The target was a YwqK family toxin-antitoxin system antitoxin from Corallococcus, with the sequence: MQRVQFDDLMVGDDQLMFWGDRPFSGVAFELFPNGRLAIETGYAEGLMEGGSRTWSELGVVVEEVQHWGGVRHGPSRSWDEEGRLRVEAVYEYGILVAEQRWSESGEKEGGWRMGPDDKLFRMLELNRARFGGRAPPV

The starting binder was a nanobody of 118 residues, with the sequence: QVQLVESGGGLVQAGGSLRLSCVVSGSLFYILTGGWYRQAPGKQRELVAAITKKGSTNYVDSVKGRFTISKDNAKKTVYLQMNSLKPEDTADYFCNLYLIGNPDYDVWGQGTQVTVSS

Predicted complex (target, then binder):
Amino acid sequence: MQRVQFDDLMVGDDQLMFWGDRPFSGVAFELFPNGRLAIETGYAEGLMEGGSRTWSELGVVVEEVQHWGGVRHGPSRSWDEEGRLRVEAVYEYGILVAEQRWSESGEKEGGWRMGPDDKLFRMLELNRARFGGRAPPV
Amino acid sequence: QVQLVESGGGLVQAGGSLRLSCVVSGSLFYILTGGWYRQAPGKQRELVAAITKKGSTNYVDSVKGRFTISKDNAKKTVYLQMNSLKPEDTADYFCNLYLIGNPDYDVWGQGTQVTVSS
């Protein structure tokens, strides 16, 4: 698996990421000035695919995201710098479909889930029909 | 999560100066490219100035020699110093931070209005 810094990649035509003259497949990363890992993002054929993680300057994971086709697709989570879970969400085809938040003390603070009356519901249905045989299951 | 708070806009006479500030929350400040954009009524948003994580800067021709972009890593702030202001500089000014190739980290502020009177 190729592992390269974001600065070594180029944005080509149609917003694909390239390493040299080929669409990038592998992991792009970047470091904080203190040398610790700041972000890793997976790519397949120039588009974000698979996991992406970000860290605090102190090395605590603060966000995990899944991508397919260049957009968020699958579960995501974020934490504060003390490692407490703050948000858990699910995306499909770049569309937020569910979210649960927690307070600093660990109490659940209102959850939300996509329903038929939400503005993006029809777009979600169209994307499921168009891509459901190709995209990873959520 | 990256959040941006812009300030420093207002009404100023032609020939005057303003400094815009964009305060950034979160550690990713250090790895993102910062920029200031502007949008006048009826026009498309245009880049004014950008500064990379390593400090390299770029400016649109119409502001070269008058505007200076800078950043203060300790304060996690991107500045736009605007000198010798002209009425054509009147616009909404927006701070942006981004990571090339990862639109999850393409973040915009709400904007601050700059009005330059003749």
């Amino acid at each position: 698996m190729q592992r390269v810094q974001f600065d070594d990649l180029m944005v080509g035509d149609d917003q694909l990421m390239f390493w040299g003259d080929r669409p990038f497949s592998g992991v792009a990363f970047e470091l904080f000035p203190n040398g610790r890992l700041a972000i890793e993002t997976g790519y397949a054929e120039g588009l974000m695919e698979g996991g992406s993680r970000t860290w605090s300057e102190l090395g605590v994971v603060v966000e995990e995201v899944q991508h397919w086709g260049g957009v968020r697709h699958g579960p995501s989570r974020s934490w504060d710098e003390e490692g407490r879970l703050r948000v858990e969400a699910v995306y499909e085809y770049g569309i937020l479909v569910a979210e649960q938040r927690w307070s600093e003390s660990g109490e659940k603070e209102g959850g939300w889930r996509m329903g038929p009356d939400d503005k993006l519901f029809r777009m979600l249905e169209l994307n499921r029909a168009r891509f459901g045989g190709r995209a990873p299951p959520v | 999560q990256v959040q941006l708070v812009e300030s420093g806009g207002g009404l100023v006479q032609a020939g005057g100066s303003l400094r815009l500030s964009c305060v950034v929350s979160g550690s990713l400040f250090y790895i993102l490219t910062g920029g200031w954009y502007r949008q006048a009524p009826g026009k498309q948003r245009e880049l004014v100035a950008a500064i990379t994580k390593k400090g390299s800067t770029n400016y649109v021709d119409s502001v070269k020699g008058r505007f200076t972009i800078s950043k203060d890593n300790a304060k996690k702030t991107v500045y736009l110093q605007m000198n010798s202001l002209k009425p054509e500089d009147t616009a909404d000014y927006f701070c942006n931070l981004y990571l090339i190739g990862n639109p999850d980290y393409d973040v915009w502020g709400q904007g601050t209005q700059v009005t330059v009177s003749s």

The site lay mainly across the target's strands, where hydrophobic residues such as Val11, Ala38 and Ile39 mixed with polar ones such as Glu30, Thr41 and His67. A helix contributed Phe6 and Asp7, and loops supplied Phe32, Met48, Glu57 and Arg72. The nanobody met this surface with its three complementarity-determining regions (CDRs). Residues are numbered sequentially along each chain, not by an antibody convention. Every structure and binding outcome described here came from computation rather than experiment.

The first trial introduced Ile100Arg in CDR3, where the isoleucine had rested against target Val11. For binding to the target, the substitution was predicted to be beneficial. The arginine kept that contact and formed hydrogen bonds to the backbone of target Asp7 and Leu9. Elsewhere, binder Asn102 reached target Phe6, while binder Ile31 drew away from target Phe32 and Ile39. A long, positively charged side chain probably suited this spot because it could lie along Val11 and still bring its charge near Asp7. The variant became the current lead.

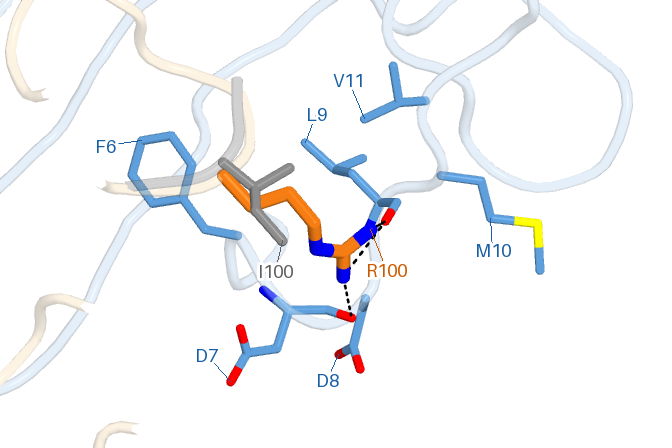
Ile100Arg beside target Asp7, Leu9 and Val11, with the old side chain in gray, the new one in orange and target residues in blue. Each close-up shows one of several predicted models, with close polar atoms joined by dashes; the discussion ignores those that don't recur across predictions.

The second trial examined Ser27Tyr in CDR1. The serine had touched target Phe32 and Glu57 and was hydrogen-bonded to the latter. Predicted binding was essentially unaffected. The tyrosine lay instead against target Ser56, Val62 and Glu81, and binder Ile31 regained target Phe32. One set of contacts had apparently been traded for another of similar worth, and the current lead was kept.

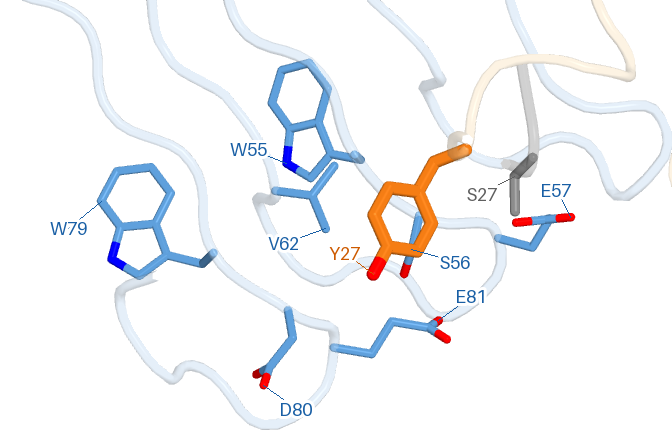
Ser27Tyr with nearby target residues, including Ser56, Glu57, Val62 and Glu81.

In the third trial, Leu99Phe replaced a CDR3 leucine that sat against target Phe6 and Ile39. Modelled binding strength seemed level with that of the current lead. The ring kept both partners and reached target Glu30. Binder Ser27 gained contacts with target Ser56, Glu57 and Glu81, whereas binder Asn102 lost target Phe6. The patch appeared to accept a larger hydrophobic residue without rewarding it, and leucine was retained.

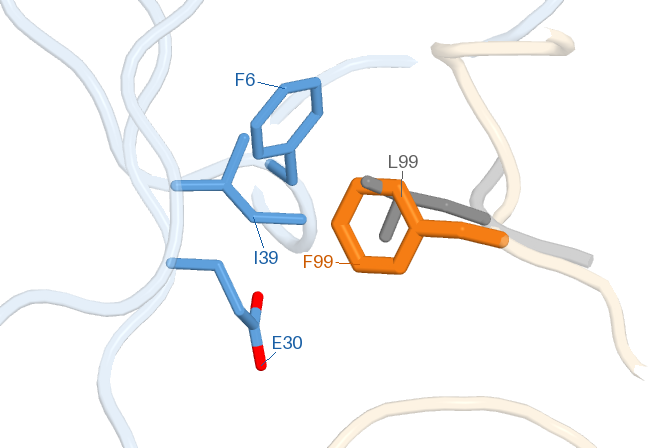
Leu99Phe beside target Phe6, Glu30 and Ile39.

The fourth trial, Leu99Arg, put a charged residue in place of the same leucine on target Phe6 and Ile39. The model indicated impaired binding. Although the arginine preserved these contacts and formed a salt bridge with target Glu30, and CDR1 gained some packing, the neighboring part of CDR3 suffered. Binder Gly101 lost its backbone hydrogen bond to target Tyr43, and binder Asn102 lost its hydrogen bond to target Thr41 and its contact with Phe6. The salt bridge probably did not repay the cost of placing a charge on a hydrophobic patch and disturbing the loop. The substitution was dropped.

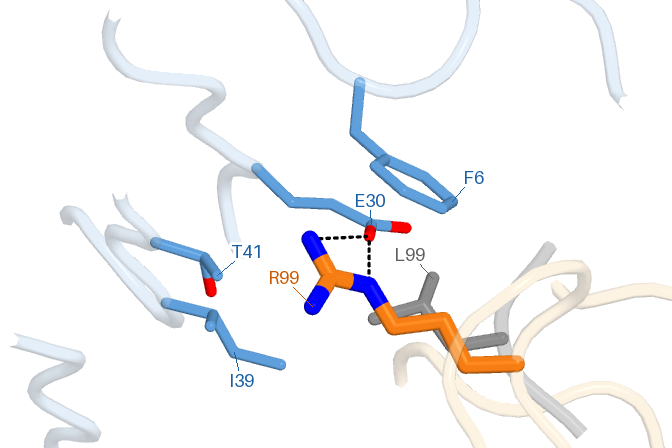
Leu99Arg among target Phe6, Glu30, Ile39 and Thr41.

The fifth trial made Tyr30Arg in CDR1, where the tyrosine had leaned on target Pro33 and Glu57. In the model, this appeared to leave the nanobody better at binding the target. The arginine still touched Pro33 and now formed a salt bridge with Glu57. Binder Ser27 exchanged its packing against target Phe32 and Glu57 for a hydrogen bond to the backbone of Trp55, and binder Asn102 lost target Met48. Pairing with an acidic loop residue while keeping the proline contact was the likely source of the gain. This design, carrying Arg30 and Arg100, became the current lead.

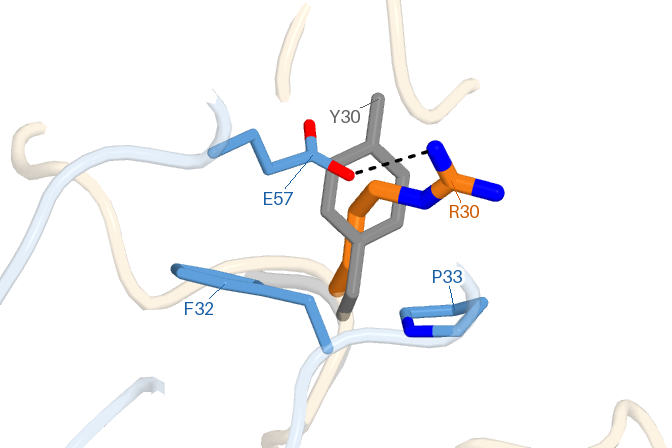
Tyr30Arg next to target Phe32, Pro33 and Glu57.

The sixth trial combined Ser27Tyr with Asn102Gln. The serine had been bonded to the backbone of target Trp55 and in contact with Ser56, while the CDR3 asparagine had a hydrogen bond to target Thr41. For predicted binding, the pair was beneficial. Tyr27 again settled against target Ser56, Val62 and Glu81. Gln102 kept the bond to Thr41, added another to target Ser52, and fitted against Phe6, Ile39, Thr41 and Met48. Binder Arg100 also gained packing against target Asp7.

The extra methylene of glutamine plausibly let it fill space that asparagine had left open. Ser27Tyr had been neutral earlier, which pointed toward Gln102, but that test preceded Arg30 and Asn102Gln was never tried alone, so the credit remained uncertain. Both substitutions passed into the current lead.

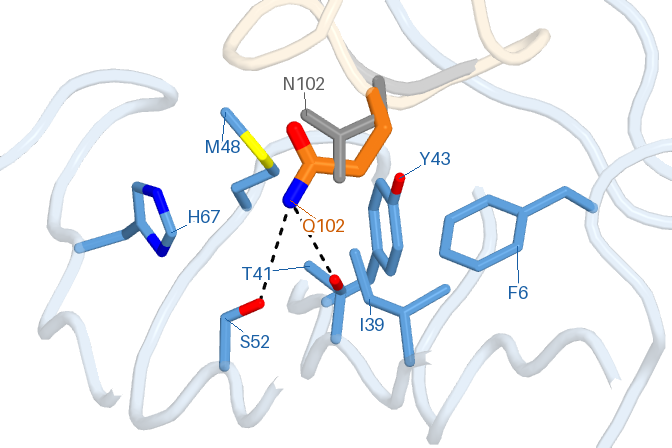
Asn102Gln surrounded by target residues including Phe6, Ile39, Thr41, Met48 and Ser52.

The seventh trial examined Thr52Asn in the binder's CDR2, at a threonine with no persistent target contact. Predicted binding was greatly diminished, and the variant could not be placed reliably on the target. The contacts did not explain this. The threonine may have supported the loop bearing binder Lys53, which formed salt bridges with target Asp7 and Glu30. The current lead stood.

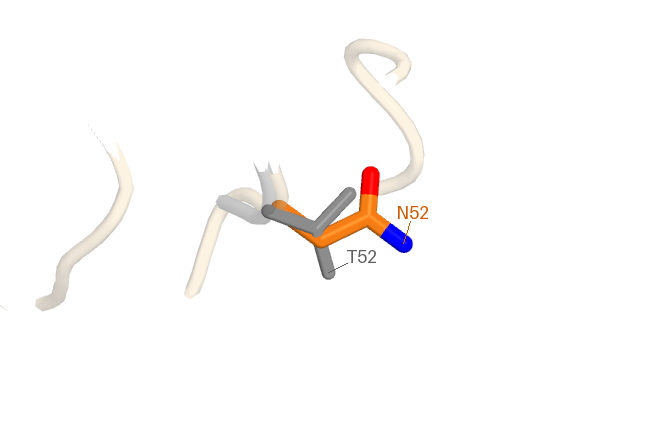
Thr52Asn laid onto the earlier design's pose, with no target residue near enough to be drawn.

In the eighth trial, Tyr27Leu accompanied Arg100Ile. The tyrosine had covered target Ser56, Val62 and Glu81, and the arginine had lain against target Asp7 and Val11. Computed binding strength seemed far lower than for the current lead. Leu27 kept the tyrosine's partners, but Ile100 only grazed target Phe6, Val11 and Met17, and binder Leu28 lost target Ile39. The contacts cast suspicion on position 100, although this trial could not separate the substitutions. Neither was kept.

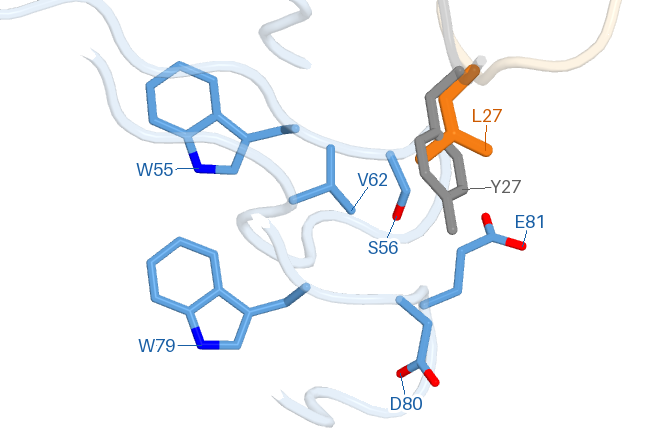
Tyr27Leu near target Ser56, Val62, Trp79 and Glu81.

The ninth trial, Asp106Asn, removed the charge from a CDR3 residue that had no lasting hold on the target. The model indicated essentially unaltered binding. The asparagine also stayed clear of the target, suggesting that this charge mattered little to the interface, and the current lead was unchanged.

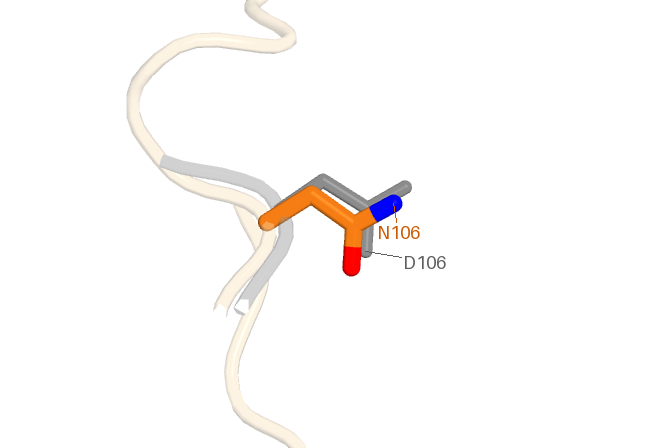
Asp106Asn, with no target residue close enough to appear.

The tenth trial made Ser56Thr in the binder's CDR2, at another residue without a stable target contact. The substitution appeared to leave the modelled nanobody no better or worse at binding. The threonine likewise found no partner, so its added methyl group presumably had nothing to contribute. Serine was retained.

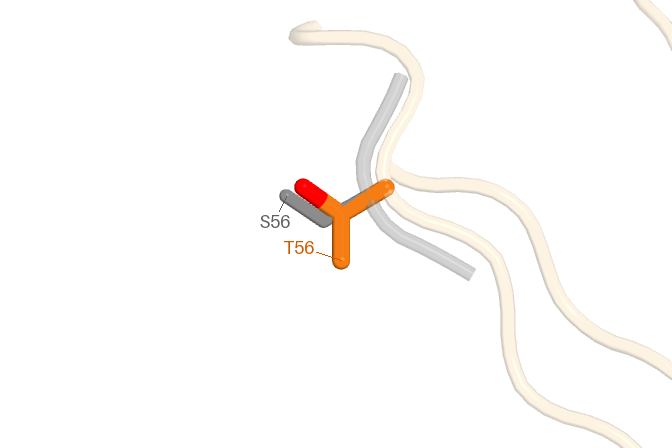
Binder Ser56Thr, with no target residue within drawing distance.

The eleventh trial introduced Pro103Val in CDR3, where the proline had rested on target Met48. For binding to the target, this was predicted to be very harmful. The valine made no consistent contact, and the nanobody shifted on the site. Packing was lost between binder Leu99 and target Ile39, binder Arg100 and target Asp7, and binder Gln102 and target Thr41. Because proline restricts the backbone, these scattered losses suggested that it had held CDR3 in a shape that served its neighbors. The variant was discarded.

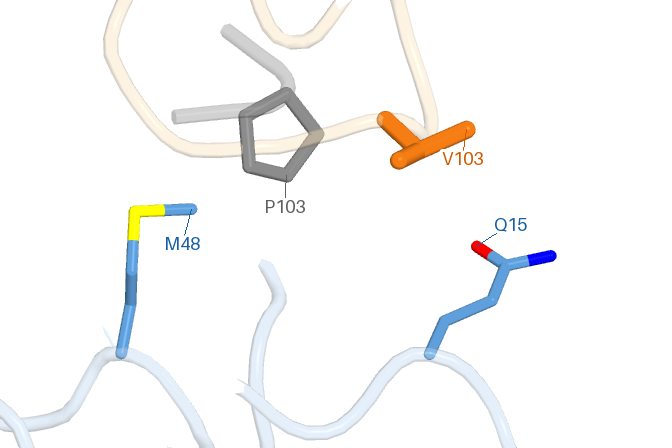
Pro103Val with target Gln15 and Met48.

The twelfth trial examined Arg100Tyr together with Asp104Ser. The arginine had touched target Asp7 and Val11, while the CDR3 aspartate had a hydrogen bond to target His67 and a salt bridge with Arg72. Computed binding was sharply diminished. Tyr100 lay against target Leu9 and Val11 and hydrogen-bonded to their backbone, but Ser104 scarcely reached Arg72. Binder Gln102 lost target Met48 and its bond to Ser52, and binder Leu28 lost target Ile39. Each substitution removed a charge complementary to the nearby target surface, so either or both could have been responsible. Neither was carried forward.

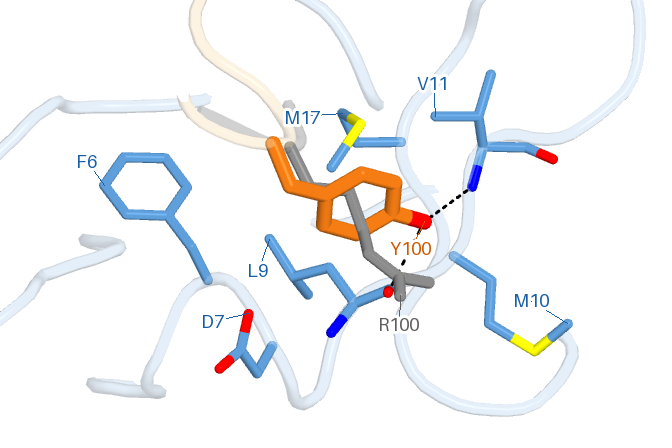
Arg100Tyr alongside target Asp7, Leu9, Val11 and Met17.

The thirteenth trial paired Tyr27Gln with Leu28Glu in CDR1. The tyrosine had contacted target Ser56, Val62 and Glu81, and the leucine had nestled among target Phe32, Ala38, Ile39 and Thr54. Predicted binding strength fell far below that of the current lead. No dependable binding geometry emerged, so new contacts could not be assigned. A carboxylate would probably be costly in the leucine's largely hydrophobic setting, but its effect was not separated from that of Gln27. The pair was set aside.

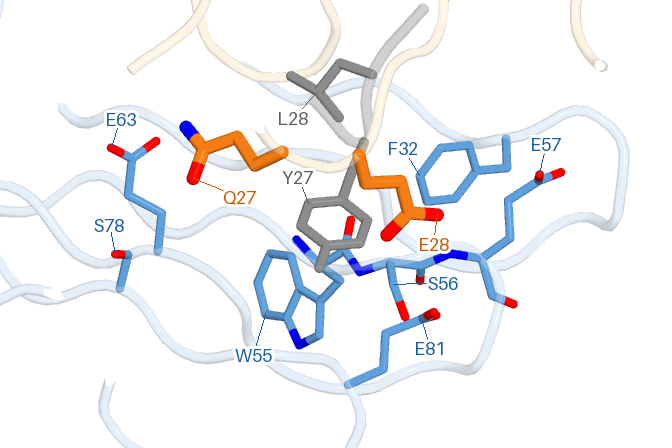
Tyr27Gln and Leu28Glu laid onto the earlier design's pose, near target Phe32, Ser56, Glu57 and Glu81.

In the fourteenth trial, Arg100Lys exchanged the arginine on target Asp7 and Val11 for another basic residue. The model returned much the same binding. The lysine touched both residues and hydrogen-bonded to the backbone of target Asp7 and Leu9, as arginine had when first introduced. Length and positive charge therefore seemed to matter more than the guanidinium group itself. The current lead kept its arginine.

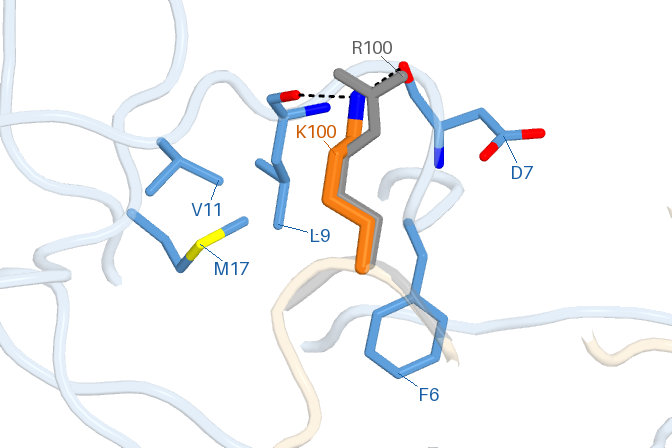
Arg100Lys beside target Asp7, Leu9 and Val11.

The fifteenth trial restored two starting residues through Arg30Tyr and Arg100Ile. Arg30 had touched target Pro33 and paired with Glu57, and Arg100 had lain along target Asp7 and Val11. In the model, the combination appeared to leave the nanobody far worse at binding. Tyr30 met target Phe32, Pro33 and Glu57 without a salt bridge, Ile100 made only glancing contact, and binder Leu28 lost target Ile39. Removing positive charge near acidic target residues was a likely cause, though the share of each substitution was unresolved. The current lead was retained.

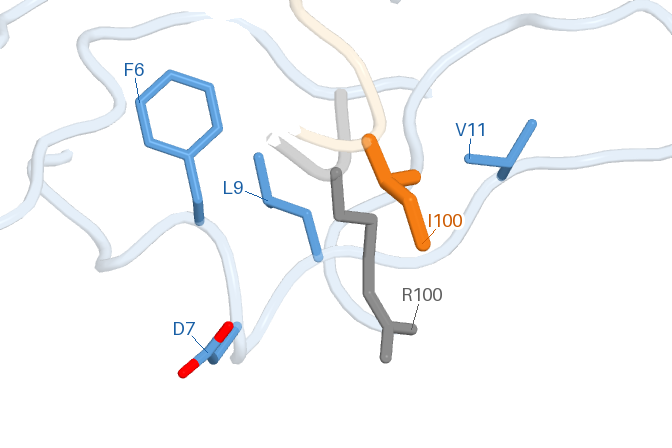
Arg100Ile with target Phe6, Asp7, Leu9 and Val11.

The sixteenth trial made Arg100Ile alone, again replacing the side chain that touched target Asp7 and Val11. For predicted binding, it was severely harmful, and it was not adopted. The isoleucine merely brushed target Phe6, Val11 and Met17, probably because it lacked both the reach and the charge of arginine or lysine. This substitution could thus have accounted for the large losses in the eighth and fifteenth trials, which consequently said little about Tyr27Leu or Arg30Tyr.

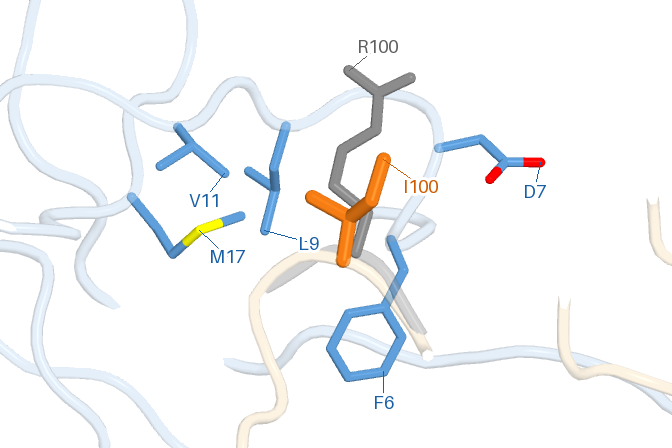
Arg100Ile among target Phe6, Asp7, Val11 and Met17.

The best design overall came from the sixth trial and carried Ser27Tyr, Tyr30Arg, Ile100Arg and Asn102Gln. It was predicted to bind far better than the starting nanobody, and its interface was modelled with confidence. Its sequence was: QVQLVESGGGLVQAGGSLRLSCVVSGYLFRILTGGWYRQAPGKQRELVAAITKKGSTNYVDSVKGRFTISKDNAKKTVYLQMNSLKPEDTADYFCNLYLRGQPDYDVWGQGTQVTVSS

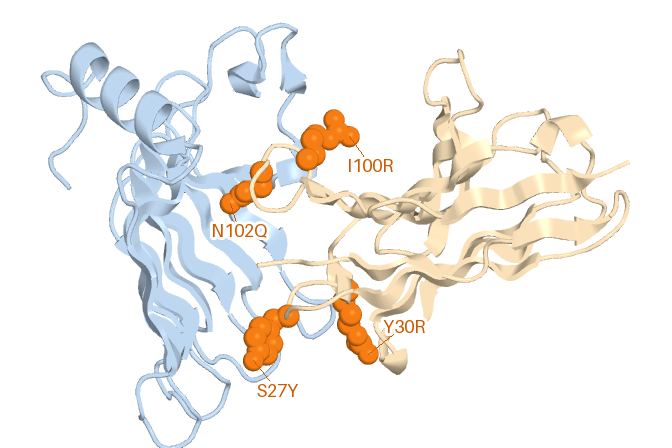
The whole final complex, with the target in pale blue, the binder in pale orange and the side chains that differ from the start as orange spheres.

Taken together, the predictions favored an interface carried by CDR1 and CDR3, with hydrophobic residues around target Ile39 and basic residues facing the nearby acidic groups. They preferred arginine at binder position 30, opposite target Glu57, and arginine or lysine at 100, beside target Asp7 and Val11. Position 99 accepted leucine or phenylalanine. Glutamine at 102 was favored in company with tyrosine at 27, and proline at 103 appeared to organize the loop. The best model also retained binder Leu28 and Ile31 on target Phe32 and Ala38, binder Lys53 against target Asp7 and Glu30, binder Asp104 against target His67 and Arg72, and binder Tyr105 on target Ile39, although none of these was varied alone.

The predictions disfavored arginine at 99 despite its salt bridge, isoleucine at 100, valine at 103, and asparagine at 52, even though the threonine there had no steady partner on the target. They also disfavored Gln27 with Glu28, and Tyr100 with Ser104, each as a pair. Conservative substitutions at binder positions 56 and 106, outside the interface, offered no predicted gain.